The target is the chemotaxis protein CheW from Geobacteraceae.

Target sequence: MSAVRRFLVMAVGEHHYALPFDQITEVSELRPLSPVPLAPAWCRGATRSHGTVVAVVDLAAYFDGEPEPDPQQLVVLDLQAGSLALQVGPVTTLVTESSDYLHQDERGCWLETPQGRAVLLEAAELVQEIAAAMTRPLY

Starting binder: MTIEELKKELKEAIEKWKKEGKEIDAKSKREEISYFYDLVEEFKEKYPDEKEDLEELMSLFMKLIFVFSN

All structures and effects on binding here are computed predictions, not measurements.

## Mutant 1: F61I

Q: Phe61, in the binder's third helix, rests against the target's Val53. What is F61I likely to do to binding?

A: It is predicted to diminish it, so Phe61 stays. Ile61 finds no steady partner, and contacts shift elsewhere: the target's Ser34 hydrogen-bonds to binder Tyr37 instead of Lys44, and binder Lys63 leaves the target's Leu138. Isoleucine branches close to the backbone and may fit this helical site awkwardly.

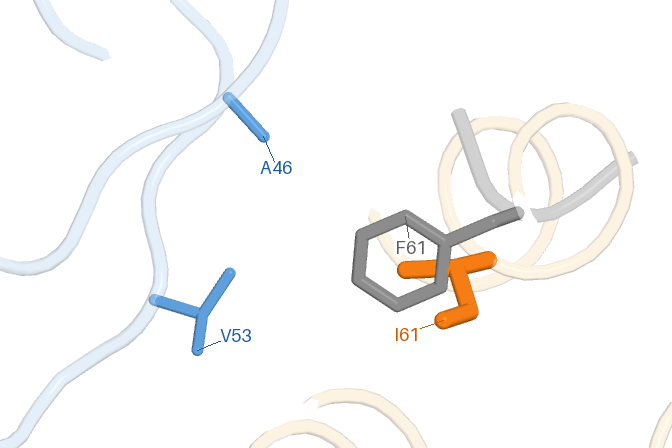
F61I beside target Ala46 and Val53, with the old side chain gray, the new one orange and target residues blue. Here and below, any dashes link polar atoms that lie close in one sampled model; the description keeps to bonds found in a majority of the models.

## Mutant 2: S69Q

Q: Ser69, at the end of the binder's third helix, only grazes the target's Ala81, Gly82, Val127 and Ala131. Could S69Q boost predicted affinity?

A: Yes, it is expected to, and this becomes the best design so far. Gln69 lies against the target's Gly82, Ser83, Val127 and Ala131. It hydrogen-bonds to the backbone of Ser83, while its own backbone bonds to target Gln128. Binder Arg30 and Phe68 also pick up contacts with Ser83. The longer side chain probably spans a gap that serine cannot.

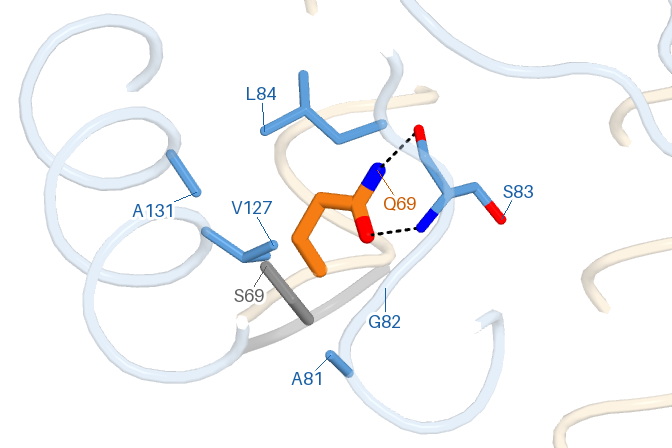
S69Q among target Gly82, Ser83, Val127 and Ala131.

## Mutant 3: Y37E

Q: Tyr37, in the binder's second helix, covers the target's Ala46, Thr47, Arg48 and Val53. Does Y37E raise binding?

A: It doesn't; predicted binding falls sharply, and Tyr37 is kept. The mutant cannot be placed reliably on the target, so its contacts are unknown. Although glutamate could in principle pair with Arg48, it probably cannot replace a broad ring lying across these strand residues.

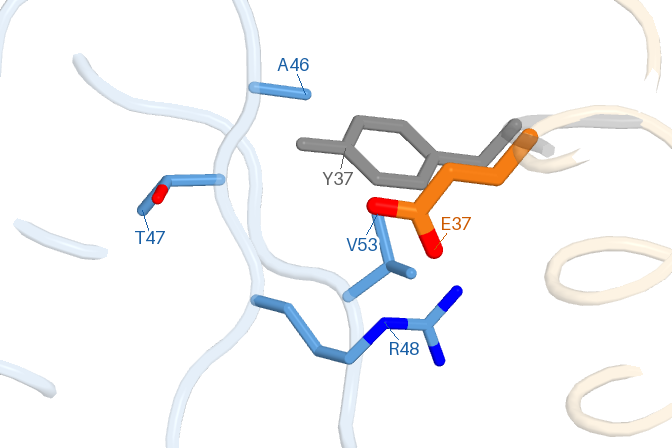
Y37E, laid onto the earlier design's pose, with target Ala46, Thr47, Arg48 and Val53.

## Mutant 4: F61L

Q: Binder Phe61 still touches the target's Val53. Does binding survive F61L intact?

A: Yes, predicted binding is about the same, and the best design so far is unchanged. Leu61 makes no lasting target contact, just like Ile61, so losing Val53 does not by itself explain the earlier drop. Leucine may simply suit the helix better, though this mutant also carries Gln69.

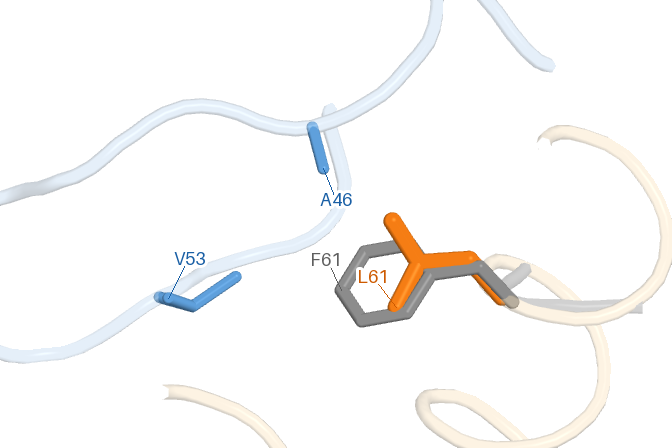
F61L beside target Ala46 and Val53.

## Mutant 5: Q69A

Q: Binder Gln69 contacts the target's Gly82, Val127 and Ala131 and forms hydrogen bonds with Ser83 and Gln128. Does Q69A make this a better binder?

A: No, it is predicted to be a worse one, so Gln69 stays. Ala69 merely brushes the target's Ala81, Val127 and Ala131, and both hydrogen bonds vanish. Alanine and serine both fare worse than glutamine, suggesting that this position needs reach.

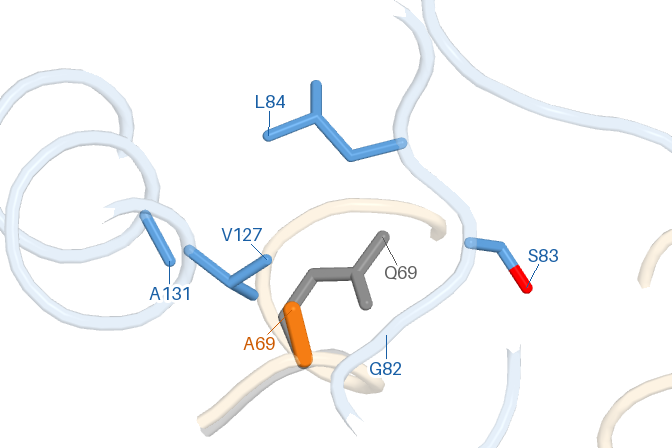
Q69A among target Gly82, Ser83, Val127 and Ala131.

## Mutant 6: I65L

Q: Ile65, in the binder's third helix, sits on the target's Val53 and Ala55. What is I65L likely to do to binding?

A: No real change is predicted, and Ile65 remains. Leu65 keeps the contact with Ala55 but not Val53. An equally large nonpolar side chain seems to serve this patch about as well.

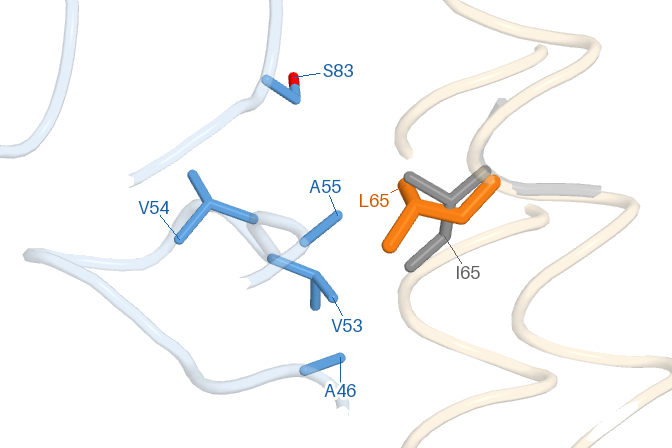
I65L near target Val53, Val54 and Ala55.

## Mutant 7: Y37F

Q: Binder Tyr37 lies across the target's Ala46, Thr47, Arg48 and Val53. Could Y37F boost predicted affinity?

A: No, binding is expected to stay level, and the edit is not adopted. Phe37 touches the same residues without the hydroxyl. Set beside the glutamate result, this suggests that the ring does the work.

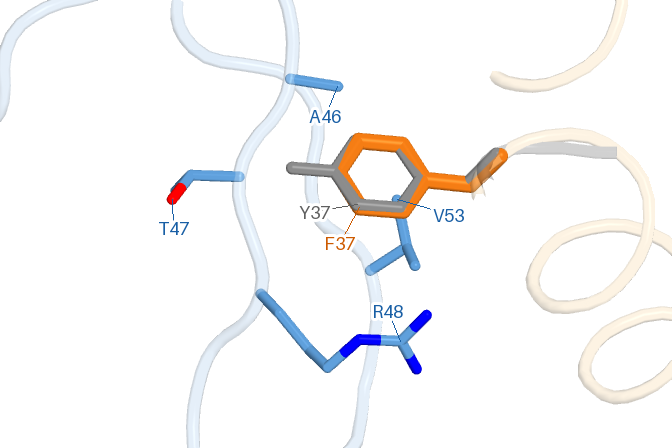
Y37F against target Ala46, Thr47, Arg48 and Val53.

## Mutant 8: E55Q

Q: Glu55, in the binder's third helix, leans on the target's loop residues Pro37 and Leu38. Does E55Q raise binding?

A: It doesn't; computed binding is flat, so Glu55 stays. Gln55 meets the same partners. Both are nonpolar, so the similar shape of the side chain probably matters more than its charge.

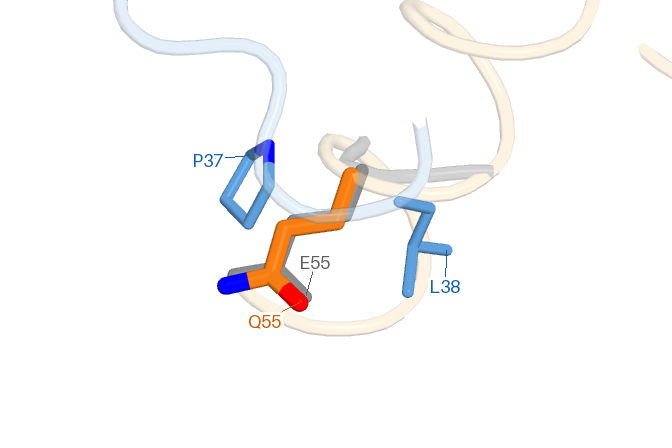
E55Q beside target Pro37 and Leu38.

## Mutant 9: R30V

Q: Arg30, in the binder's second helix, hydrogen-bonds to the target's Ser83 and to the backbone of its Leu79. Does binding survive R30V intact?

A: No, it is predicted to weaken greatly, and Arg30 is retained. Val30 rests on the target's Thr52 and makes neither bond, while binder Tyr37 loses touch with target Arg48. New contacts from binder Phe66 and Val67 do not compensate. Valine presumably lacks both the length and the hydrogen-bond donors needed to hold this target loop.

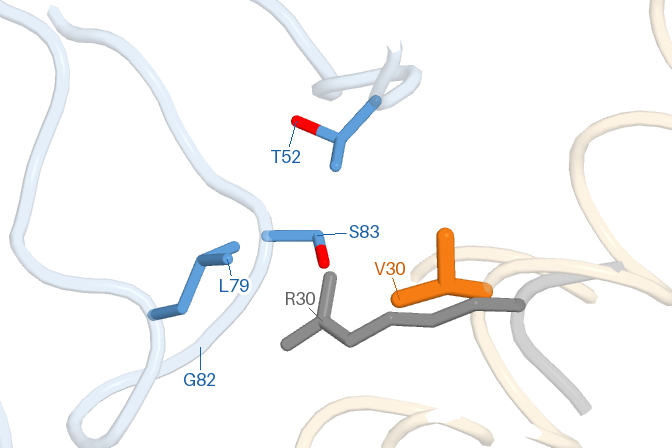
R30V with target Thr52, Leu79, Gly82 and Ser83.

## Mutant 10: S59N

Q: Ser59, in the binder's third helix, touches the target's Leu38. Does S59N make this a better binder?

A: No, it is predicted to be no different, and the edit is left behind. Asn59 also touches Leu38, whose hydrocarbon side chain probably has nothing extra to offer an amide.

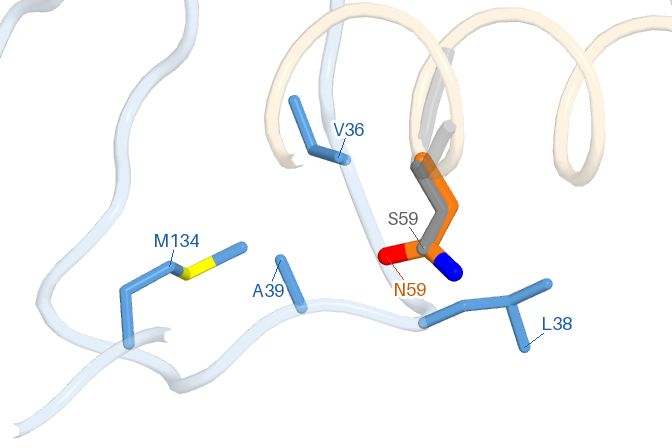
S59N near target Val36, Leu38 and Ala39.

## Mutant 11: I65M

Q: Binder Ile65 contacts the target's strand residues Val53 and Ala55. What is I65M likely to do to binding?

A: It is expected to do little or nothing, so Ile65 stays. Met65 keeps both partners and also reaches the target's Val54. Isoleucine, leucine and methionine fare alike, which suggests that nonpolar character counts for more here than exact shape.

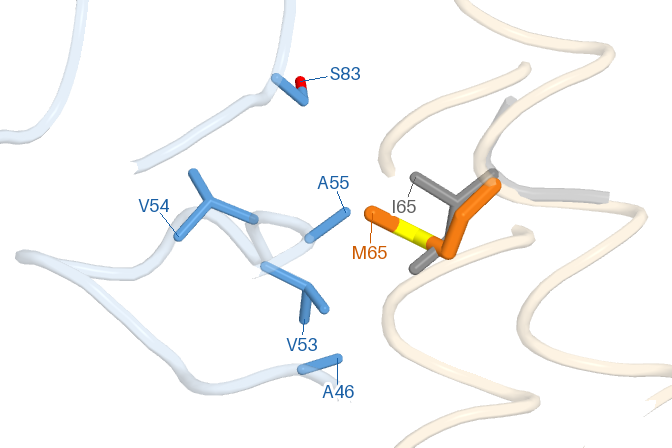
I65M near target Val53, Val54 and Ala55.

## Mutant 12: M62L and Q69A

Q: Met62, in the binder's third helix, nestles among the target's Val36, Cys43, Gly45, Ala46 and Ala55. Binder Gln69 links the target's Ser83 loop to the helix bearing Val127. Could M62L with Q69A boost predicted affinity?

A: No, the pair is predicted to reduce binding, and neither edit is kept. Leu62 misses Ala46 and Ala55, and Ala69 only skims the target. Hydrogen bonds from binder Arg30 to target Ser83 and from binder Lys44 to target Ser34 also go. Q69A is already unfavorable alone, so M62L cannot be assigned a cost of its own.

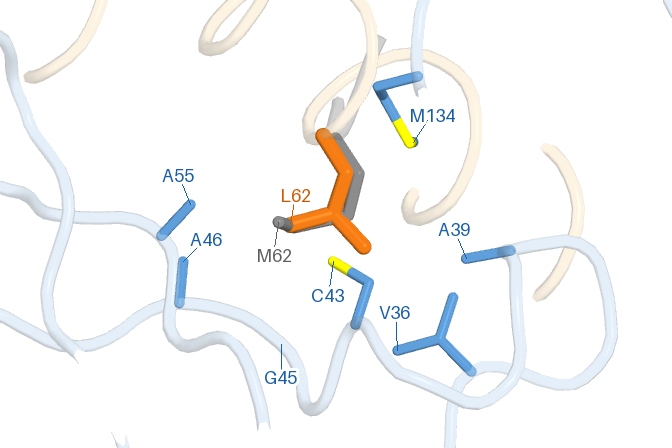
M62L among target Val36, Cys43, Gly45, Ala46 and Ala55.

## Mutant 13: D38E

Q: Asp38, in the binder's second helix, forms a salt bridge with the target's Arg48. Does D38E raise binding?

A: It doesn't; predicted binding is flat, and Asp38 remains. Glu38 makes the same salt bridge, probably because the flexible side chains accommodate the extra carbon.

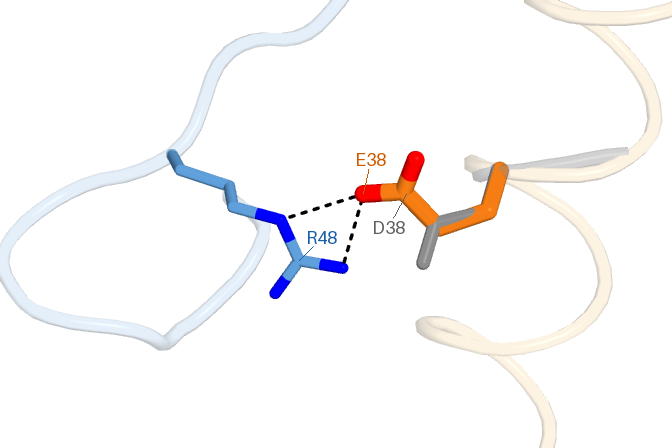
D38E beside target Arg48.

## Mutant 14: S59A and N70Q

Q: Binder Ser59 touches the target's Leu38, and Asn70, the binder's last residue, hydrogen-bonds to the target's Thr135. Does binding survive S59A with N70Q intact?

A: Yes, and it is predicted to improve, so both edits join S69Q in the best design so far. Ala59 still touches Leu38, while Gln70 keeps the bond to Thr135 and adds contact with the target's Ala131. Alanine favors helices and suits a nonpolar neighbor, and glutamine reaches farther than asparagine. Either or both could explain the gain, since neither is tested alone.

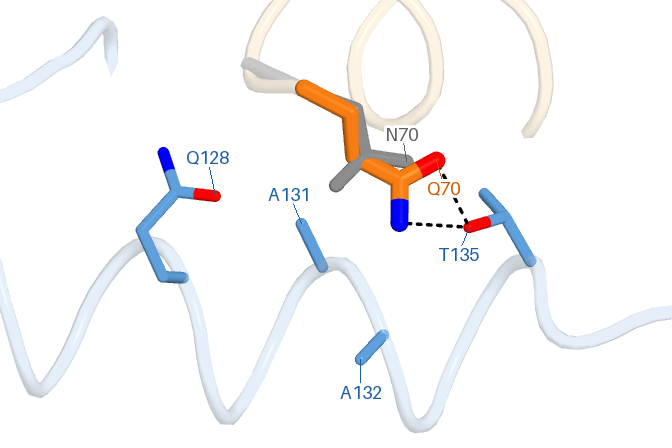
N70Q beside target Gln128, Ala131, Ala132 and Thr135.

## Mutant 15: R30N and M62L

Q: Binder Arg30 bonds to the target's Leu79 backbone and Ser83, while binder Met62 contacts the target's Val36, Cys43, Gly45, Ala46 and Ala55. Do R30N and M62L together make this a better binder?

A: No, the prediction is a far worse one, and both edits are dropped. Asn30 scarcely reaches the target's Thr52 and Ser83, and Leu62 again loses Ala46 and Ala55. Binder Lys44 gives up its bond to target Ser34, although binder Glu56 gains contact with target Leu38. The R30V result makes the missing arginine a plausible cause, but the two edits' effects cannot be separated.

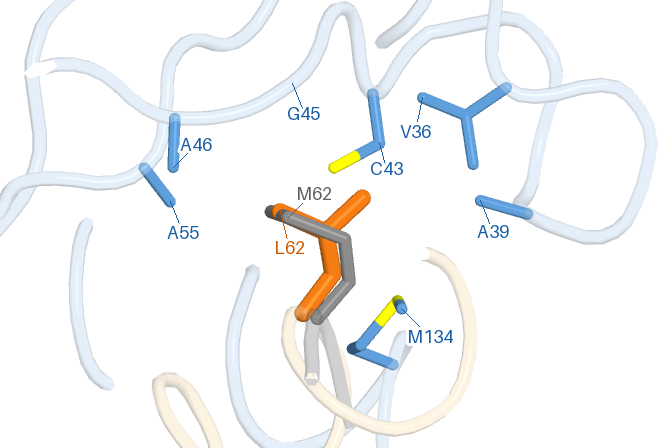
M62L with target Val36, Cys43, Gly45, Ala46 and Ala55.

## Mutant 16: F66V

Q: Phe66, in the binder's third helix, sits among the target's Ala55, Leu84, Ile130, Ala131 and Met134. What is F66V likely to do to binding?

A: It is predicted to diminish it severely, so Phe66 stays. Val66 reaches only Ala131 and Met134, and binder Met62, Ile65 and Gln70 lose their contacts with target Ala46, Ala55 and Ala131, respectively. Valine is probably too small to fill this hydrophobic pocket, leaving the neighboring interface looser too.

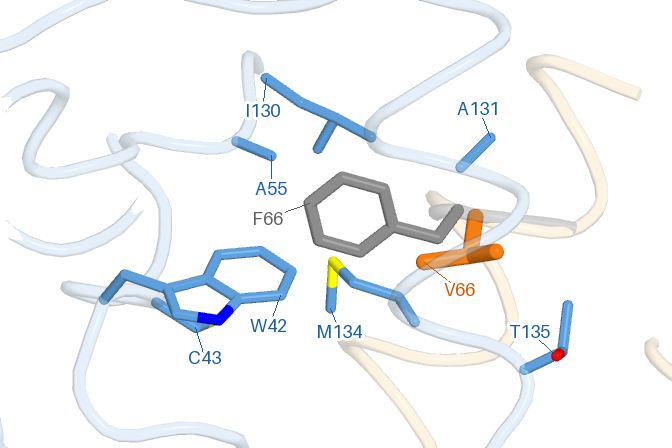
F66V among target Ala55, Ile130, Ala131 and Met134.

## The best design overall

Mutant 14, carrying S59A, S69Q and N70Q, is the best overall. It is predicted to bind far better than the starting binder, with a confidently modelled interface.

Final binder: MTIEELKKELKEAIEKWKKEGKEIDAKSKREEISYFYDLVEEFKEKYPDEKEDLEELMALFMKLIFVFQQ

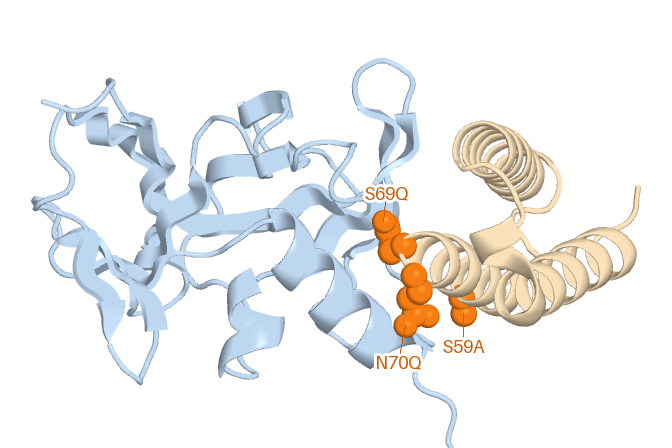
The final complex, with the target pale blue, the binder pale orange and side chains that differ from the start as orange spheres.

## What CheW wants from a binder

The predictions favor two helices that lay large nonpolar side chains on the target. Binder position 66 appears to need bulk like phenylalanine's for the pocket around the target's Leu84 and Ile130. Position 37 favors an aromatic ring, tyrosine or phenylalanine, over the target's strands. Binder Met62 makes broad contact nearby, though its contribution is never isolated.

Around this core, the predictions favor long polar side chains: arginine at binder position 30 and glutamine at 69, both hydrogen-bonding to the target's Ser83 loop. Alanine at 59 and glutamine at 70 are favored as a pair. There is more freedom at binder positions 65 (isoleucine, leucine or methionine), 61 (phenylalanine or leucine), 55 (glutamate or glutamine) and 38 (either acid, facing target Arg48).

The predictions argue against valine at 66, glutamate at 37, isoleucine at 61, and short side chains at 30 or 69.